# Fitting a helical minibinder to an archease surface

This site on an archease domain-containing protein from the Terrabacteria group poses a mixed chemical problem. Aromatic side chains lie among charged ones, beside a glycine-containing loop with exposed backbone. A binder has to cover the nonpolar surface while replacing the water it strips from the polar groups.

Target sequence: MVVRPLDHTADVGFALEAQSLEELFQAALKGLLDVMFTAPPQGGRKRRHLRLFAEDLETLLVRFLNELIYLIQTKGFVPGRARIRVEEEEGGYRLTATLFGEPFQERFGFQGEVKSATFHGLSVRKEDGRWKAQVILDV

Starting minibinder, 66 residues: QYDDDDDAERRARYERAREVFSERFRELRRAARGADAAERARFSPLMFRLMMRFRRAVFDPDALER

Predicted starting complex, target first:
């Protein structure tokens, strides 16, 4: 998987490329953590579960990122690693994840609030056998 | 994640805290972006403390009144 920050533009966010949908969502987690922290955790002994459903992949990705932002900023839980499944169902997609993380700590190098992941410029597409997306964050 | 963490009152306080703290976070982010890499790292404790205040505002209804 590839995570490419957008720090060469005026926008805050990242570009993603992956071989599968699960890898694409893994890349999104890494992209978010790299925006939020200089030294994010890579795992942890605490776990949380996440279940989401959406009618399309763009909405699923935005909801996924926004739930992570909420957990990090309100619950003080920083997911350093995840086990993710994405399954197509009638009417949309289901994401299930086990998040492995640590309590929010100063040593992670917090770089500032992220208000939300946005739909601005967002598409989730498959090109040449690879999944691609670009995410812009509201900071 | 409407299951275990869904608290309408807490989510409402989260939205209010975002409105109160947003500009403070953006101001620190702008200052940090204007610094070189070594100096930028000095902003992390400031960001952390501001986030701790933000989180207190989400959990304590009276925290925004000081």
């Amino acid at each position: 998987m590839v995570v490419r920050p957008l720090d060469h533009t005026a926008d805050v966010g990242f570009a993603l490329e992956a071989q599968s949908l699960e890898e694409l969502f893994q890349a999104a987690l890494k992209g978010l953590l790299d925006v939020m922290f200089t030294a994010p955790p890579q795992g942890g002994r605490k776990r949380r579960h996440l279940r989401l459903f959406a009618e399309d992949l763009e909405t699923l990705l935005v909801r996924f990122l926004n739930e992570l932002i909420y957990l990090i900023q309100t619950k003080g839980f920083v997911p350093g690693r995840a086990r993710i499944r994405v399954e197509e169902e009638e009417g949309g997609y289901r994401l299930t994840a086990t998040l492995f993380g640590e309590p929010f700590q100063e040593r992670f190098g917090f770089q500032g609030e992220v208000k939300s992941a946005t739909f601005h410029g967002l598409s989730v597409r498959k090109e040449d056998g690879r999944w691609k997306a670009q995410v812009i964050l509201d900071v | 994640q409407y299951d275990d963490d869904d608290d309408a009152e807490r989510r409402a306080r989260y939205e209010r805290a975002r409105e109160v703290f947003s500009e403070r976070f953006r101001e620190l982010r702008r200052a940090a972006r204007g610094a070189d890499a070594a100096e930028r790292a000095r902003f992390s404790p400031l960001m952390f403390r501001l986030m701790m205040r933000f989180r207190r505002a989400v959990f304590d209804p009276d925290a925004l009144e000081r």

All structures and changes in binding described here were predicted by computation, and none was measured. Each design was made by mutating the best binder so far and was compared with it.

## Helix 1 and the target's charged residues

Design 1 combined D7E and R18Q, and its predicted affinity was much higher than that of the start. In helix 1, D7 had made no lasting contact, whereas E7 hydrogen-bonded to target Y70 and formed a salt bridge with target K75, probably helped by its extra methylene. Q18 kept the arginine's hydrogen bond to the backbone of target K115, though not its packing, and removed a positive charge beside that lysine. Either mutation could have supplied the gain, and both were carried forward.

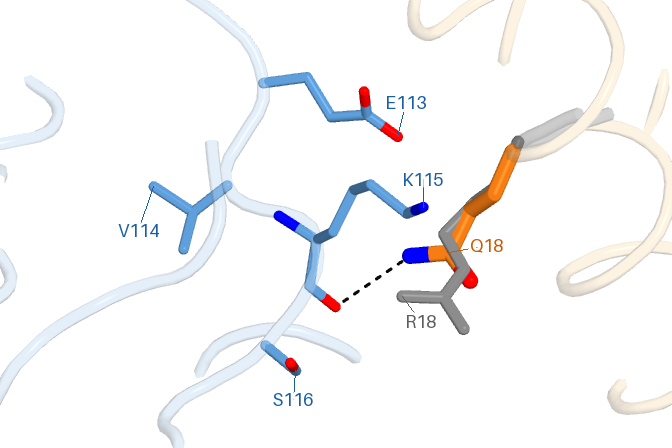
R18Q beside target E113, V114, K115 and S116, with the old side chain in gray, the new one in orange and target residues in blue. The close-ups each come from a single predicted structure, whose polar contacts are dashed; only those that persist from model to model count as bonds in the text.

## The target's aromatic side chains

Design 2, with R33S and F48V, was expected to be a weaker binder and was dropped. In helix 2, F48 had rested against target F104, Q105 and E106, but the smaller valine reached only E106. The binder's loop residue R33 had merely grazed target A10, and serine found no partner. Lost aromatic packing seemed the likelier cause, although it was not tested alone.

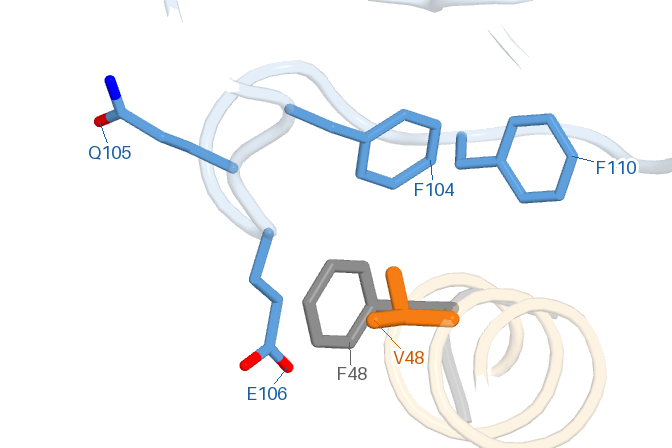
F48V beside target F104, Q105, E106 and F110.

Design 3 introduced R10K and Y14E, and predicted affinity fell sharply. In helix 1, R10 had sat near the like charge of target K75, while Y14 had packed against target Y70 and T74 and hydrogen-bonded to Q73. The variant could not be placed reliably, leaving its contacts unknown. Trading a ring for a carboxylate was the more drastic change and may have removed an anchor. Neither mutation was kept.

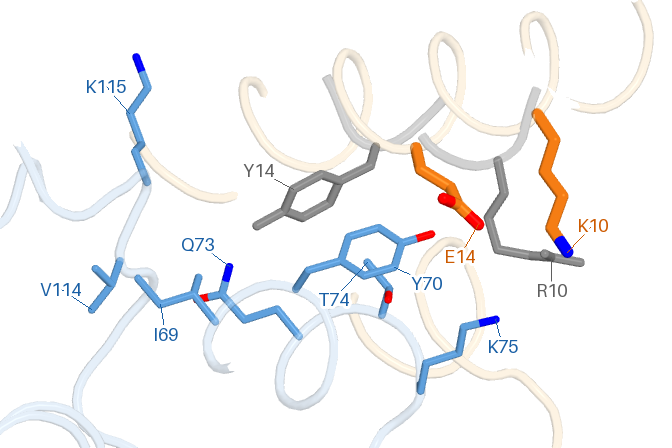
Y14E and R10K laid onto the earlier design's pose, near target Y70, Q73, T74 and K75.

## Along the target's exposed backbone

With R29F and R55Q, design 4 had lower predicted affinity and was set aside. R29 in helix 1 had hydrogen-bonded to the backbone of target G112 and E113 and leaned on V139. Phenylalanine, whose ring cannot donate such bonds, only brushed target V12 and Q111. Binder F25 and R26 also lost their packing against target G112 and V139, respectively. In helix 2, Q55 retained the contact with target Q73 and added hydrogen bonds to the backbone of I72 and Q73, apparently too little to compensate.

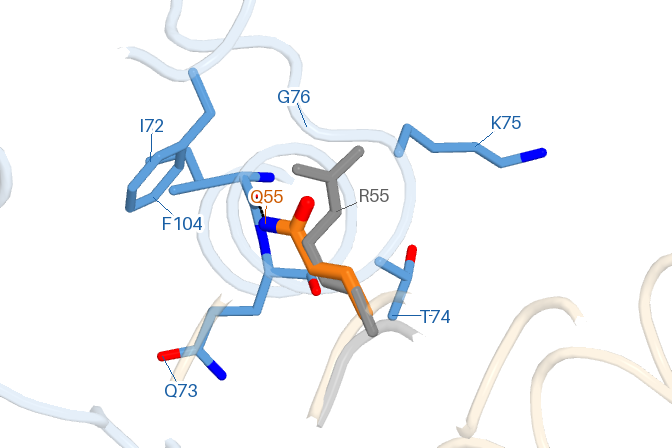
R55Q beside target I72, Q73, T74 and F104.

Design 5 carried S22G and P45A and was expected to be a stronger binder. The direct contacts explained little: before and after, binder position 22 lightly touched target E113 and position 45 lightly touched target E106, while a faint contact from position 22 to target K115 disappeared. Binder R26 no longer lay near the like charge of that lysine, which may have helped. Replacing proline with alanine may also have steadied helix 2. This became the best design so far, carrying D7E, R18Q, S22G and P45A.

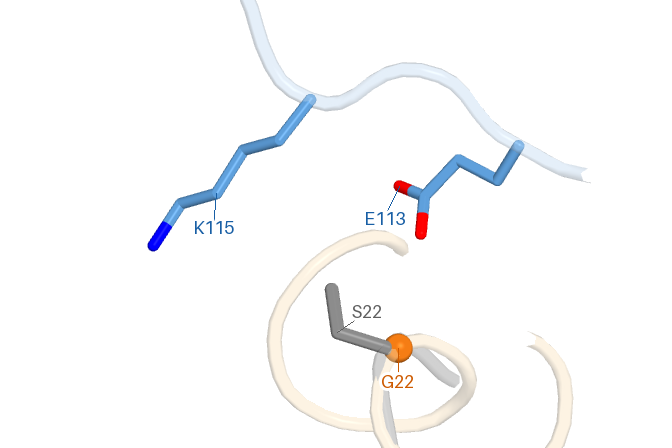
S22G beside target E113 and K115.

## The rim of the interface

F54I and F59W gave design 6 a much lower predicted affinity, and both were discarded. In helix 2, F54 had skimmed target Q73 and E113, whereas isoleucine made no persistent contact. W59 exchanged the phenylalanine's packing against target T74 for a hydrogen bond to its backbone, and binder R55 gained contact with that threonine. These modest shifts did not account for so large a loss, which might have involved packing within the binder.

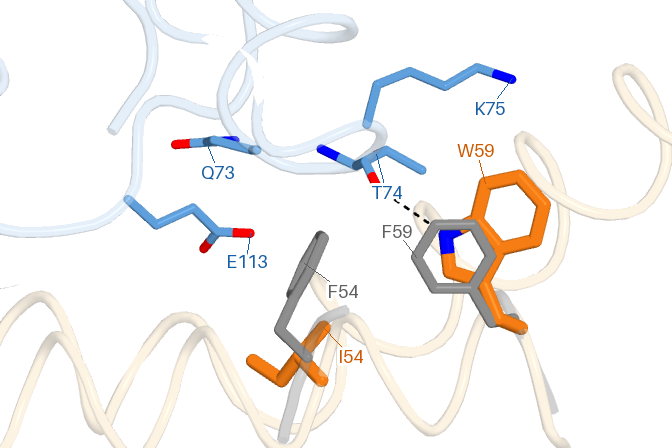
F59W and F54I near target Q73, T74, K75 and E113.

Design 7 paired A8R with R10K and left predicted affinity essentially unchanged. Binder position 8 engaged the target with neither side chain, and K10 remained near the like charge of target K75, as arginine had. The pair was not adopted, but the tolerance of lysine here pointed to Y14E as the main problem in design 3.

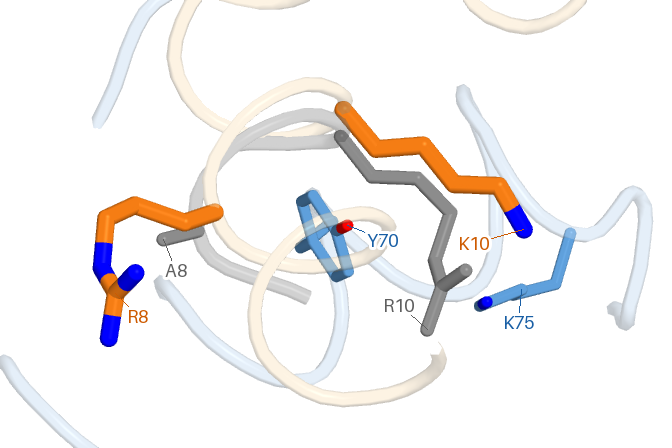
R10K and A8R with target Y70 and K75.

Design 8, with Q1N and E9A, was expected to bind about as well as the best design so far. Neither the binder's N-terminal residue nor position 9 in helix 1 had a stable target partner before or after mutation, which fitted the neutral result. Design 5 remained the parent.

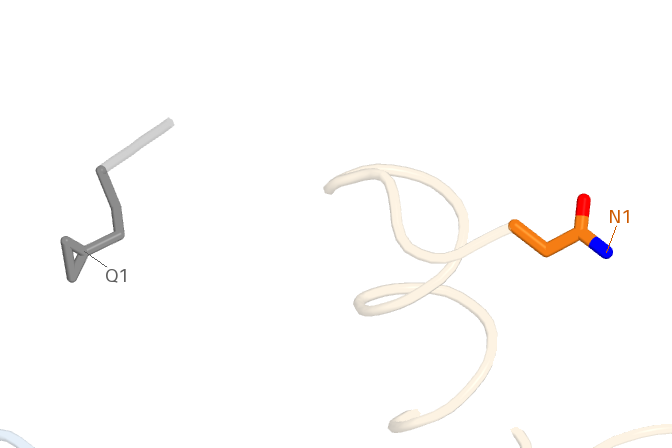
Q1N with the old binder laid onto the new pose and no target residue near enough to draw.

In design 9, Q1N and R33E made no appreciable difference to predicted affinity and were not retained. Both binder loop positions lacked lasting target contacts with either side chain, which probably explained why a charge reversal was tolerated. Binder R29 lost its hydrogen bond to the backbone of target G112 at no evident cost.

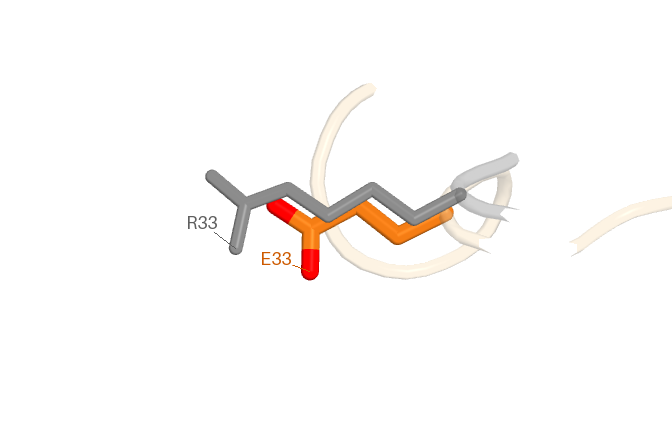
R33E, with no target residue close enough to be shown.

## The nonpolar patch and its polar flanks

Design 10 contained F48M and V58I, and its predicted affinity was lower. M48 still met target F104 and E106 but lost Q105, while I58 lay against target T74 as valine had. Binder M51 lost contact with target E113, and binder M52 with target F104, although binder Q18 gained a hydrogen bond to target E113. As in design 2, a flat ring at position 48 may have fitted better than its replacement. The mutations were dropped.

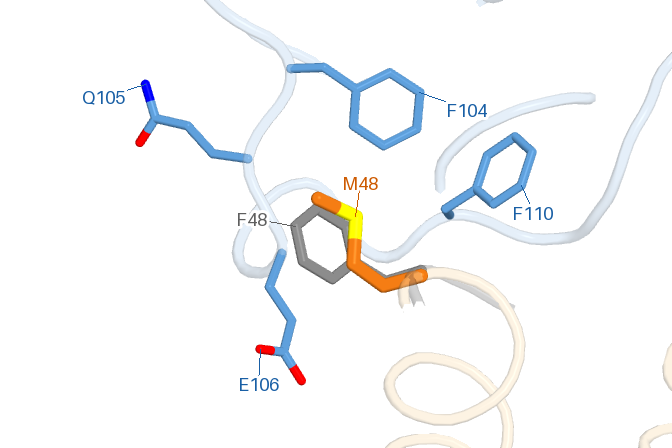
F48M beside target F104, Q105, E106 and F110.

Design 11, bearing R29P and M47L, was expected to be a far weaker binder and went no further. Binder R29 had bonded to the backbone of target G112 and E113, and binder M47 had lain along target F110, Q111 and G112. No dependable arrangement emerged for the variant. Proline removed the arginine's hydrogen-bond donors and probably distorted helix 1, though the branched leucine may also have fitted poorly.

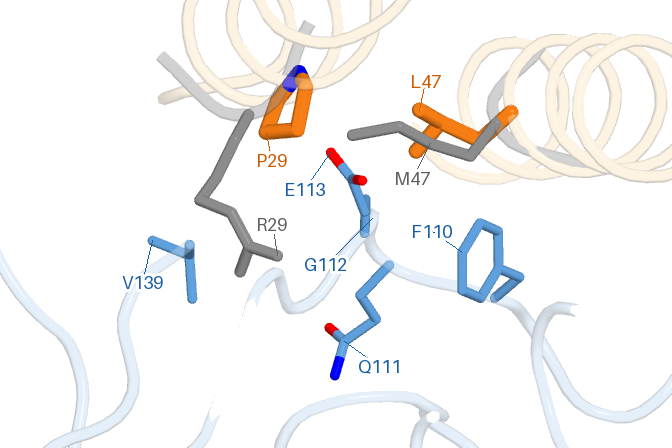
M47L and R29P with target F110, Q111, G112, E113 and V139.

R11M and R26M lowered the predicted affinity of design 12, so neither was kept. In helix 1, R11 had formed a salt bridge with target E67 and packed against Y70. Binder R26 had touched the target's C-terminal V139 and hydrogen-bonded to its backbone. The binder adopted a different pose in which neither methionine held a contact, suggesting that a long side chain without charge or donor groups was insufficient at one or both positions.

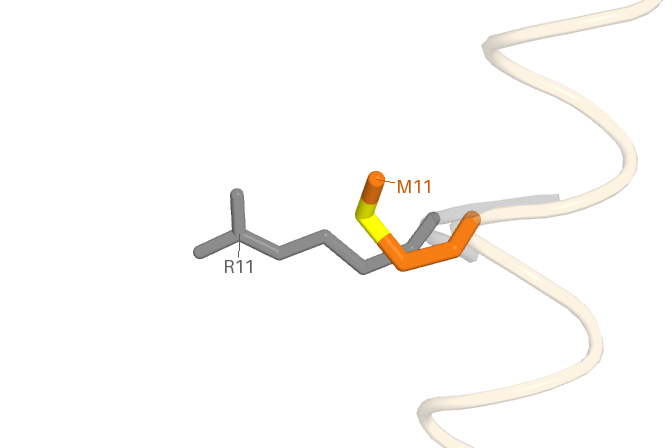
R11M with the old binder laid onto the new pose and no target residue within drawing range.

Design 13 combined M47H and M52V and was expected to bind more weakly. Here too the binder sat differently. H47 retained target F110 but lost Q111 and G112, and V52 met target Q73 where methionine had met F104. Flexible, nonpolar methionines may have followed this surface better than a polar ring and a short, branched side chain. Both methionines stayed.

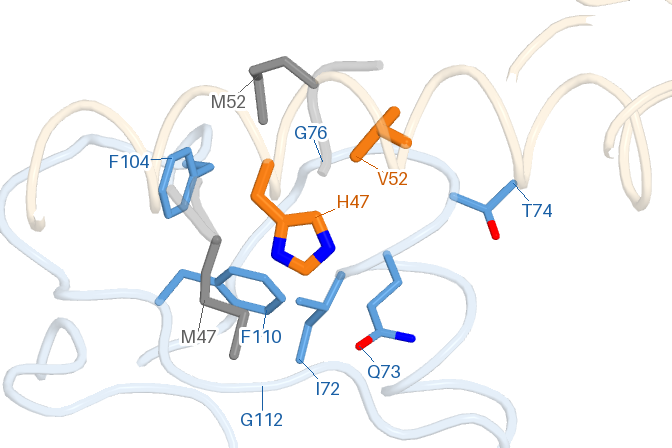
M47H and M52V near target Q73, F104, F110 and G112.

## Helix 1 against the target helix

For design 14, with R10Y and Y14F, predicted affinity was much lower. Y10 removed the like-charge pairing with target K75 but only grazed that residue and Y70. F14 still packed against target Y70, yet lost the contact with T74 and the hydrogen bond to Q73. Binder R26 also lost its bond to the backbone of target V139. The hydroxyl of binder Y14 therefore seemed important, although R10Y could have contributed. The pair was rejected.

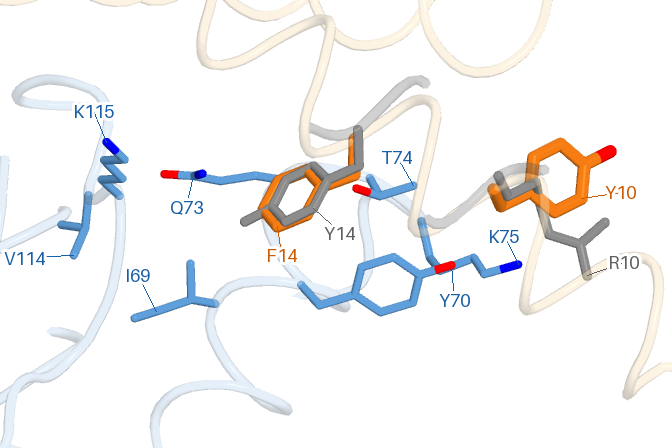
Y14F and R10Y beside target Y70, Q73, T74 and K75.

Design 15 brought in R11K and Y14T and was expected to be a much weaker binder. The pose changed, and neither new residue held on to the target, where the originals had engaged E67, Y70, Q73 and T74. Lysine preserved the charge but not the salt bridge, and threonine probably lacked the reach of tyrosine. Neither was carried forward.

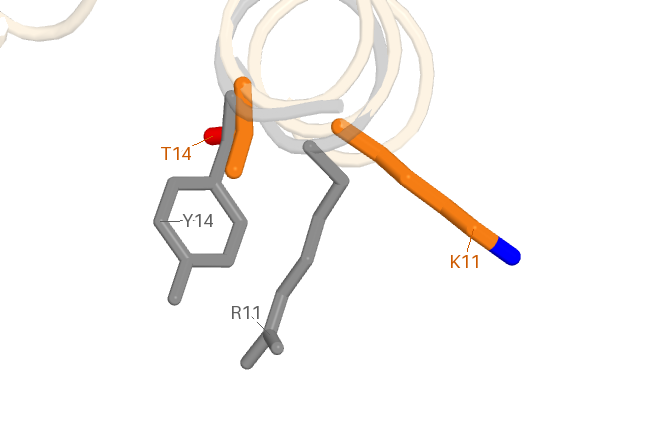
Y14T and R11K with the old binder laid onto the new pose and no target residue near enough to draw.

Y14D and A45M, in design 16, produced a large drop in predicted affinity and were discarded. The modelled complex was too uncertain to assign new contacts. Binder A45 had only skirted target E106, whereas binder Y14 had engaged target Y70, Q73 and T74. A poor fit of the short, charged aspartate would agree with the other results at position 14, though an effect of methionine could not be excluded.

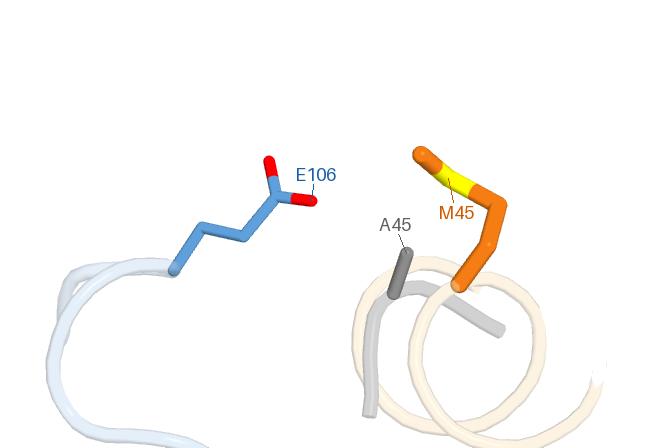
A45M laid onto the earlier design's pose, beside target E106.

Design 17 carried R10F and R26P, and its predicted affinity was far lower. The binder shifted to another pose, with neither new residue in steady contact. Any relief from removing the charge near target K75 was apparently outweighed, perhaps by the lost hold on target V139 and the strain of a proline within helix 1. These mutations were not kept.

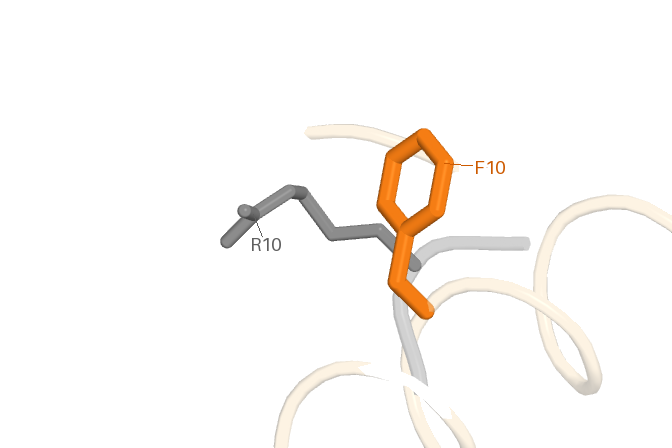
R10F with the old binder laid onto the new pose and no target residue close enough to appear.

## The whole interface

The best design overall was design 5, with D7E, R18Q, S22G and P45A. Its predicted affinity was much higher than that of the start, and its interface was modelled with confidence.

Final sequence: QYDDDDEAERRARYERAQEVFGERFRELRRAARGADAAERARFSALMFRLMMRFRRAVFDPDALER

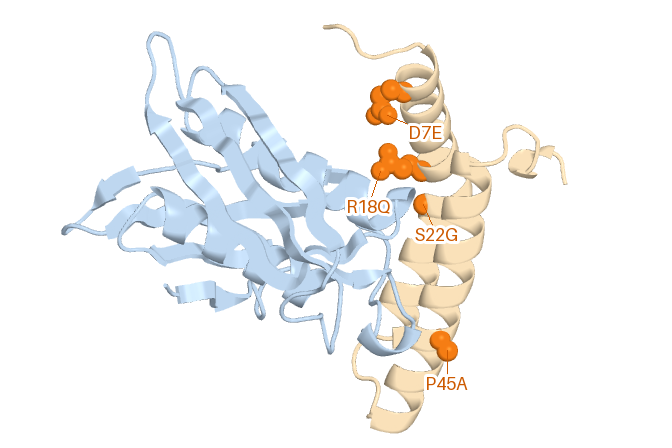
The final complex, with the target in pale blue, the binder in pale orange and side chains that differ from the start as orange spheres.

On binder helix 1, the predictions favored tyrosine at position 14, packing against target Y70 and T74 and bonding to Q73. Every design that replaced it fared far worse, though each carried a second mutation. Arginine was favored at binder position 11 for target E67, and at positions 26 and 29 for the target backbone at V139, G112 and E113. Glutamate at 7 and glutamine at 18 helped as a pair. In the final model they hydrogen-bonded to target Y70 and the K115 backbone, respectively, without the earlier salt bridge to K75. Glycine at 22 and alanine at 45 also helped together, despite scant contact.

On binder helix 2, the predictions favored phenylalanine at 48 and methionines at 47 and 52 over the target's F104 to G112 stretch, alongside binder M51, which was never varied. They also favored keeping the phenylalanine pair at 54 and 59. Binder positions 1, 8, 9 and 33 tolerated change without benefit. Judging from these paired mutations, the changes to avoid were prolines within helix 1, loss of the arginines that bond to the target, and smaller or more polar replacements on the nonpolar face.